The target is RbfA, the bacterial 30S ribosome-binding factor.

Target sequence: MSFRHLQMSELIQKGVADIMLKEIDFPKGCLVTVIRVETSKDCKEAKIYISILPNAFIGKILTLFNKRKSFFKHLICKKLSLKHSPEIEFIIENDYDNI

Starting binder sequence: DDEDEADYESYKEMIIEAIKLFKAARKNGNETAAEQIVKQLEKLLKVIKDENPEEAKEILKFLKSGGSDGVSFFSKKELKKLAKVAQ

In silico complex, binder last:
């Protein structure tokens, strides 16, 4: 049984976290944290769970991510040396028990 | 107030929430998220220091104390990284 999707989830989480720190200009005082990534077993889809502080910026940050989804997909492929871009979805994680 | 930027009171409130998030991440063994939060706090402290060095020092003291509950989840190594940035 393959554990590739679990390894991919860890790689995507670290890669997206680094992209956010280095490549994205968030509003001052806005912190965006990648909490976890759930990757499908075939590695074609990835759910990227994020926390956004302060909560007032959630709408603005989601708009940024949806507008720039292709940019994120490109950087993820480049950073992780992937042949194919996974389909990504950004999901807000509001429950601290799930962090 | 510029809606694209957090004001000074928003920095302090955001730091309190970031500590809560960090404690949750570390409690659940989510070390990747915990490390990202430390790096983001370093970046934020640099911004705060450039704007108000005395507030950066006060925030560092708050981080060292473990926030409002007085229990620190930051390692000594992480606190050294944060202290270096706030100097």
């Amino acid at each position: 049984m393959s554990f590739r999707h679990l390894q991919m989830s860890e790689l995507i989480q670290k890669g997206v976290a680094d992209i956010m720190l280095k490549e994205i200009d968030f509003p001052k005082g806005c912190l965006v944290t990648v909490i976890r990534v759930e990757t499908s077993k075939d590695c074609k889809e990835a759910k990227i769970y994020i926390s956004i502080l302060p909560n007032a910026f959630i709408g603005k940050i989601l708009t940024l991510f949806n507008k720039r989804k292709s940019f994120f997909k490109h950087l993820i492929c480049k950073k992780l040396s992937l042949k194919h871009s996974p389909e990504i979805e950004f999901i807000i994680e509001n429950d601290y028990d799930n962090i | 107030d510029d809606e694209d930027e957090a004001d000074y009171e928003s920095y302090k409130e955001m730091i309190i929430e970031a500590i809560k998030l960090f404690k949750a991440a570390r409690k659940n063994g989510n070390e990747t998220a915990a490390e990202q939060i430390v790096k983001q706090l370093e970046k934020l402290l640099k911004v705060i220091k450039d704007e108000n060095p005395e507030e950066a020092k006060e925030i560092l003291k708050f981080l060292k104390s473990g926030g409002s509950d007085g229990v620190s989840f930051f390692s000594k190594k992480e606190l050294k990284k944060l202290a270096k940035v706030a100097q």

All structures and binding changes here come from computational predictions of the interface, not from measurements.

## Variant 1: Q40N+A86V

The Q40N+A86V variant is predicted to bind more strongly than the starting design. In the binder's helix 2, Q40 packs against target L31 and hydrogen bonds to target T33 and the backbone of V32. The shorter N40 keeps these hydrogen bonds but gives up the packing. Position 86, in helix 4, has no lasting target contact as either residue.

Elsewhere, binder M14 gains contact with target P54, binder L21 meets target I35, and binder N30 hydrogen bonds to target Q13. A shorter amide may let the binder settle more closely, although neither substitution is tested alone. Both are carried forward, and this variant becomes the parent, the best design so far.

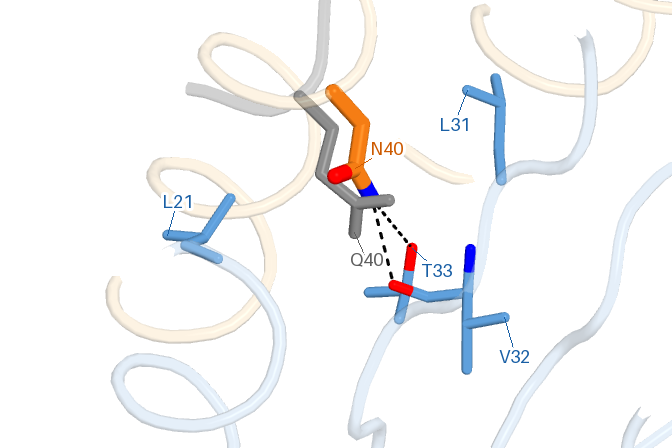
Q40N beside target L21, L31, V32 and T33, with the old side chain in gray, the new one in orange and target residues in blue. The close-ups each come from a single predicted structure, whose polar contacts are dashed; the description keeps to bonds found in a majority of the models.

## Variant 2: A6M

For the A6M variant, predicted affinity stays about level with the parent's. Position 6, in the binder's helix 1, makes no consistent target contact in the parent, and the longer methionine finds none either. Binder L21 loses contact with target Y96, and binder N30 loses its bond to target Q13, at no evident cost. The parent is kept.

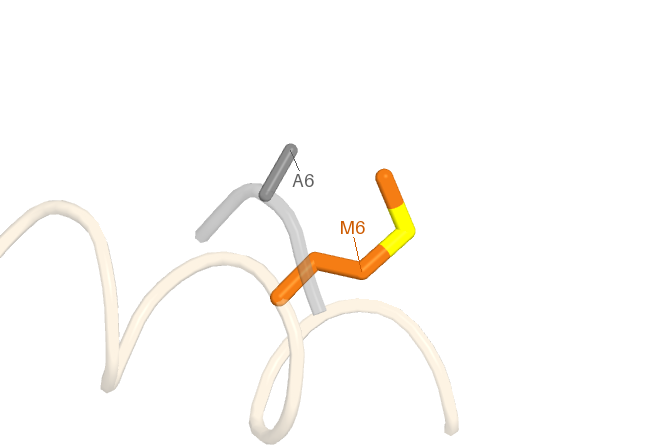
A6M, with no target residue close enough to be drawn.

## Variant 3: L21V

With L21V present, the binder's hold on the target is expected to loosen. Binder L21, in helix 1, lies against target T33, I35, S51, Y96 and I99. Valine keeps Y96 and I99 and picks up L53, but no longer reaches the strand residues T33, I35 and S51. Binder N40 also loses its bond to target T33, and binder V47 leaves target K28.

Both side chains are hydrophobic, so the difference probably lies in reach and shape: valine is shorter and branches next to the backbone. Leucine stays.

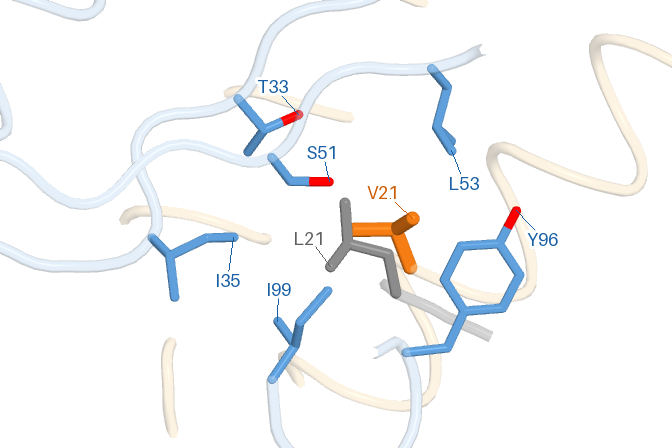
L21V with target T33, I35, S51, L53, Y96 and I99.

## Variant 4: E17D

E17D is predicted to leave complex formation essentially unaffected. Binder E17, in helix 1, rests on target L53 and hydrogen bonds to target Y96. Aspartate keeps the charge and the L53 contact but, being one carbon shorter, loses the hydrogen bond.

Nearby, binder M14 trades target P54 for C30, and binder L21 slips off target T33 and I35. The level result suggests that the Y96 bond contributes little. The substitution is not adopted.

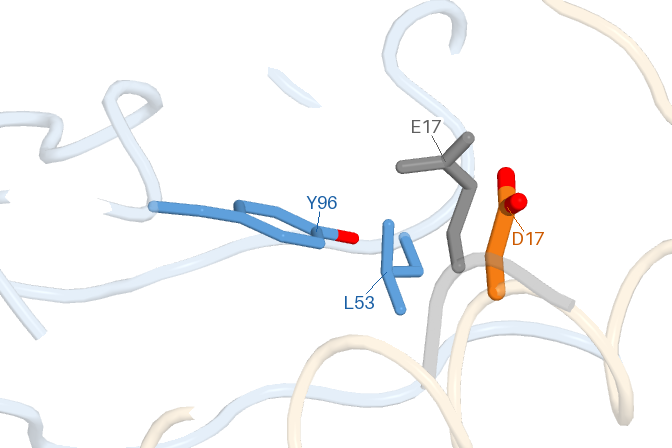
E17D with target L53 and Y96.

## Variant 5: T32D+Q36I

In the model, T32D+Q36I seems to hurt binding. Both positions lie in the binder's helix 2. T32 packs against target Q13 and K14, whereas D32 forms a salt bridge with K14 but also brings its negative charge near target E10. Binder Q36 contacts target A17 and T33 and hydrogen bonds to the backbone of target V32 and V34. Isoleucine touches A17, T33 and V34, but its side chain cannot hydrogen bond.

Binder A33 gains contact with target I35, while binder V47 loses target K28. Charge repulsion, the lost backbone bonds or both could explain the decline. Neither substitution is kept.

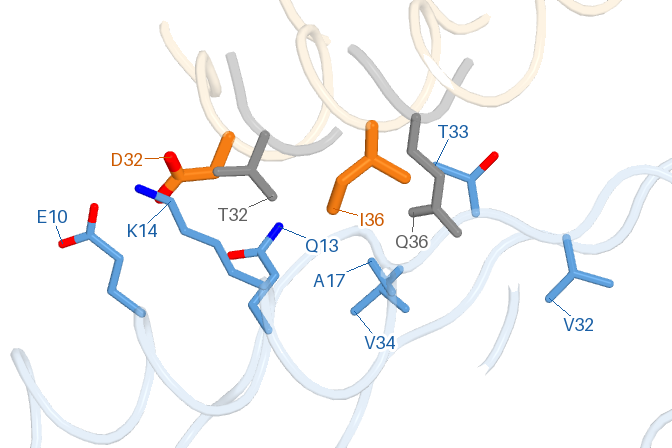
Q36I and T32D with target E10, Q13, K14, A17, V32, T33 and V34.

## Variant 6: Q36V

Predicted binding strength for the Q36V variant is lower than for the parent. Here position 36 changes alone. Valine touches only target T33, giving up the A17 contact and the hydrogen bonds to the backbone of target V32 and V34.

Both isoleucine and valine remove the amide, and both variants fare worse. A reasonable inference is that this part of the target strand needs a polar partner for its backbone, which glutamine's amide can supply as both donor and acceptor. Q36 stays.

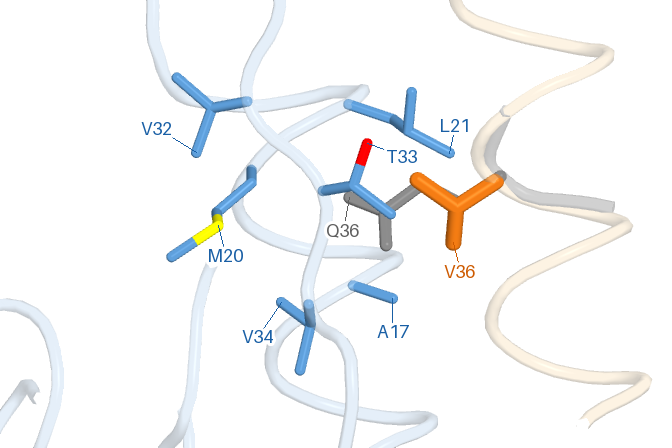
Q36V with target A17, M20, L21, V32, T33 and V34.

## Variant 7: M14T

The M14T variant is modelled as a stronger binder than the parent. In the binder's helix 1, M14 stretches across target G29, L31 and P54. Threonine keeps L31, releases G29 and P54, and meets L53 instead. Binder Y11 now rests against target G29.

The compact threonine may fit between the target's leucines better than a long, flexible methionine, while leaving room for the tyrosine. This variant becomes the new parent, carrying M14T along with Q40N+A86V.

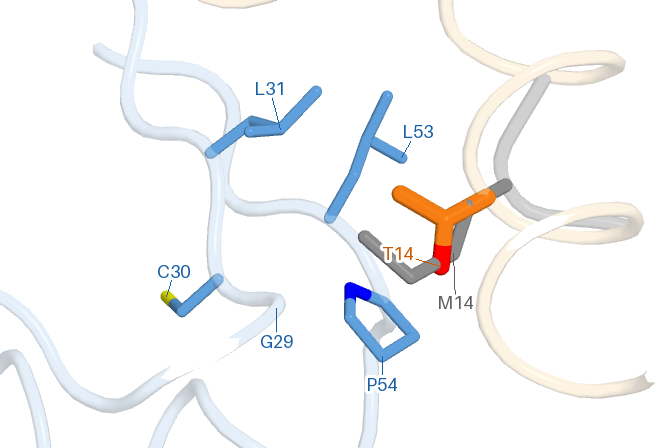
M14T with target G29, C30, L31, L53 and P54.

## Variant 8: E17D+I37T

For the E17D+I37T variant, computed affinity is about the same as the parent's. Binder E17 now contacts only target L53, and aspartate does likewise. In helix 2, binder I37 packs against target T33, which the smaller, more polar threonine only grazes.

Binder Q36 gains contact with target L21, while binder Y11 loses target G29 and binder L21 loses target S51. Position 17 again appears to accept either acidic residue. The parent is unchanged.

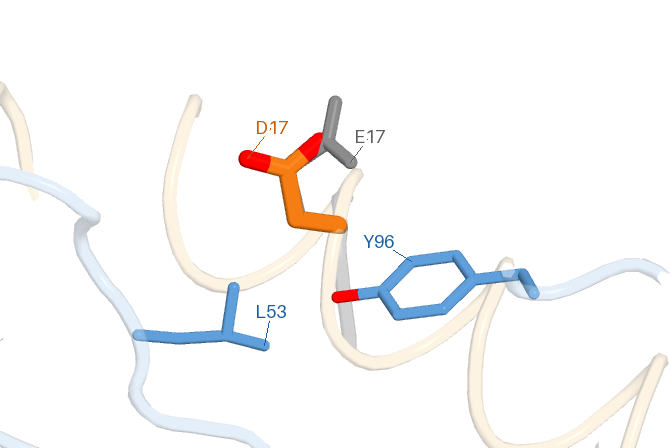
The E17D substitution of this variant, with target L53 and Y96.

## Variant 9: I37T

With I37T alone, the binder's hold on the target is expected to remain much the same. Threonine again makes only glancing contact with target T33. Binder Q36 picks up target L21, while binder L21 loses target S51 and binder A24 loses target I99.

Together with the previous variant, this suggests that isoleucine's packing is dispensable, perhaps because binder L21 and Q36 also cover target T33. With no gain from the change, I37 stays.

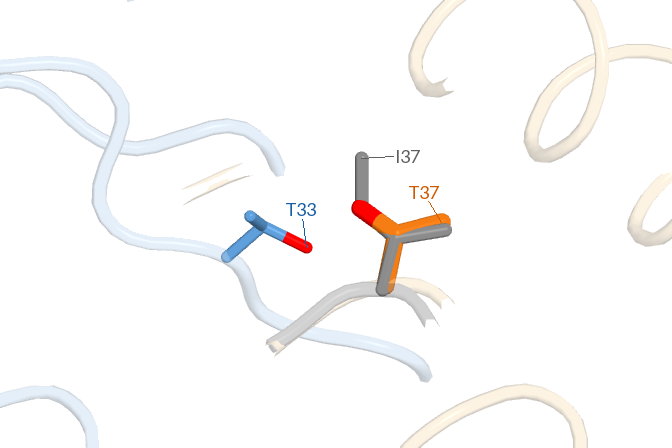
I37T with target T33.

## Variant 10: A33D+V47M

A33D+V47M is predicted to disfavor complex formation strongly. Both positions lie in the binder's helix 2. In the parent, A33 lightly brushes target Q13, T33 and V34, and V47 packs against target K28. The model cannot place the variant on the target with confidence, so its new contacts are unknown.

Aspartate may force a charge into a space suited to a methyl group, or methionine may crowd the target loop around K28. The result cannot separate these possibilities, and both substitutions are dropped.

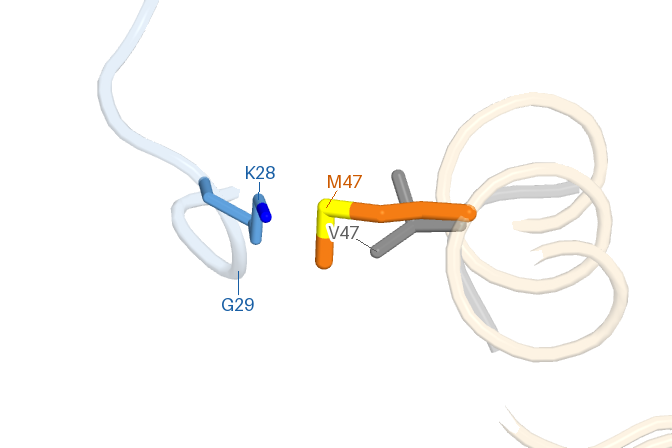
V47M with target K28 and G29, shown with the variant laid onto the parent's pose.

## Variant 11: L63M

L63M appears neutral for binding in the model. Position 63 belongs to the binder's helix 3, and neither leucine nor methionine makes lasting contact with the target. Exchanging similarly sized hydrophobic residues away from the interface plausibly leaves the binding surface intact. The parent is retained.

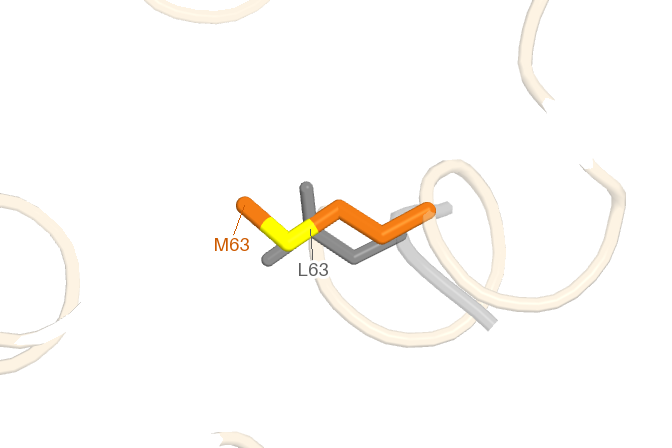
L63M, with no target residue near enough to show.

## Variant 12: F22L+K43N

Predicted binding strength for the F22L+K43N variant is about level with the parent's. Position 22, in the binder's helix 1, does not steadily engage the target as either residue. In helix 2, binder K43 hydrogen bonds to the backbone of target L21, a residue the shorter asparagine scarcely reaches.

Binder Q36 gains contact with target L21, and binder L21 loses target T33. The lysine's bond seems expendable, possibly because water can readily replace it. Neither substitution is carried forward.

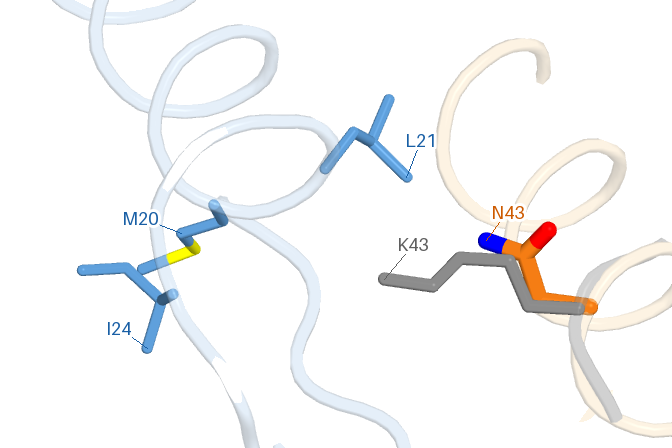
K43N with target M20, L21 and I24.

## Variant 13: S72Y

The S72Y variant is expected to bind about as well as the parent. Position 72 sits in a binder loop, where neither serine nor the much larger tyrosine holds a target contact. Binder Q36 again picks up target L21, a contact that recurs in several variants without a predicted benefit. S72 stays.

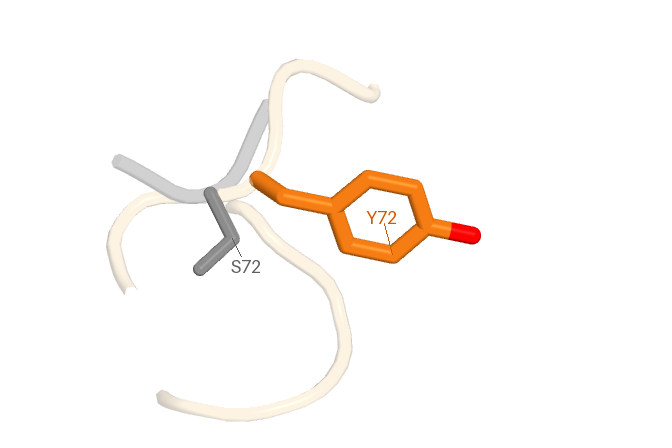
S72Y, with no target residue close enough to appear.

## Variant 14: N28Q+E54K

For the N28Q+E54K variant, modelled affinity stays roughly level. Binder N28, in helix 1, packs against the target's terminal I99 and hydrogen bonds to its backbone. The longer glutamine keeps these interactions and also bonds to the backbone of target Y96, while binder A24 loses contact with I99.

The charge reversal at position 54, in helix 3, involves no steady target contact. The added hydrogen bond brings no apparent net gain, and the parent stands.

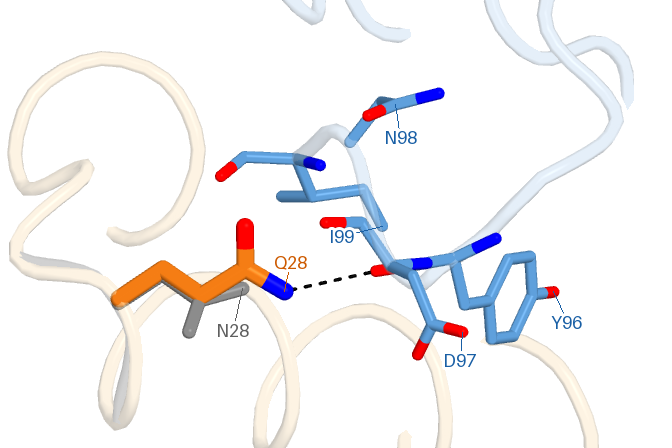
N28Q with target Y96, D97, N98 and I99.

## Variant 15: I59M

With I59M in place, the binder's predicted grip on the target is about unchanged. Neither isoleucine nor methionine at this helix 3 position makes persistent target contact. As at position 63, a conservative hydrophobic exchange seems to be tolerated. It is not adopted.

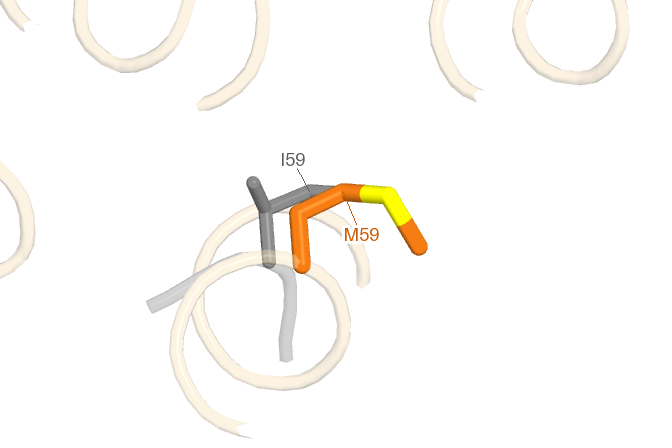
I59M, with no target residue within drawing range.

## Variant 16: N28A+E35D

N28A+E35D is computed to have little effect on complex formation. Alanine at binder position 28 gives up the backbone hydrogen bond to target I99 and only skims that residue. Position 35, in helix 2, has no lasting target contact with either acidic side chain. Binder Q36 once more gains target L21.

Variants that add or remove hydrogen bonding at position 28 both come out level, perhaps because a chain end is a mobile partner. The parent is kept.

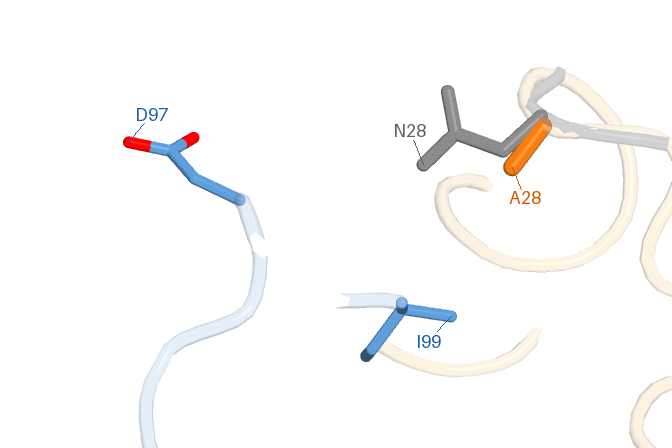
N28A with target D97 and I99.

## The resulting design

The best design overall is variant 7, which carries M14T+Q40N+A86V. It is predicted to bind far better than the starting design, and its interface is modelled with confidence.

Final binder sequence: DDEDEADYESYKETIIEAIKLFKAARKNGNETAAEQIVKNLEKLLKVIKDENPEEAKEILKFLKSGGSDGVSFFSKKELKKLAKVVQ

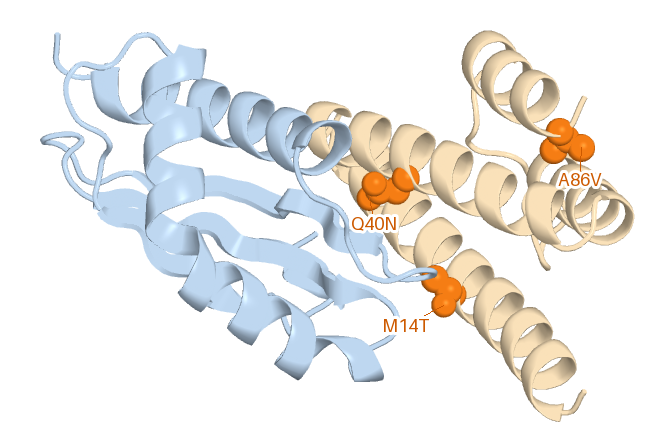
The final complex, with the target in pale blue, the binder in pale orange and side chains that differ from the start as orange spheres.

The predictions favor a binder that lays helices 1 and 2 against the target's strand from L31 to I35 and the surface around it. Binder position 21 calls for a hydrophobic side chain with leucine's reach, spanning target T33, I35, S51 and I99. Position 36 favors glutamine, whose amide bonds to the backbone of target V32 and V34. At position 14, compact threonine against target L31 and L53 is preferred to methionine. Asparagine at position 40 contacts target L31 and bonds to the backbone of V32, although its benefit is seen only together with A86V.

Binder positions 17, 28, 37 and 43 touch the target but accept the replacements tried, and changes confined to positions outside the interface bring no predicted gain. The predictions argue against shortening binder L21 to valine, against branched hydrophobic residues at position 36, and most strongly against combining A33D with V47M. An acidic residue at binder position 32 also deserves caution, since reaching target K14 brings it close to target E10.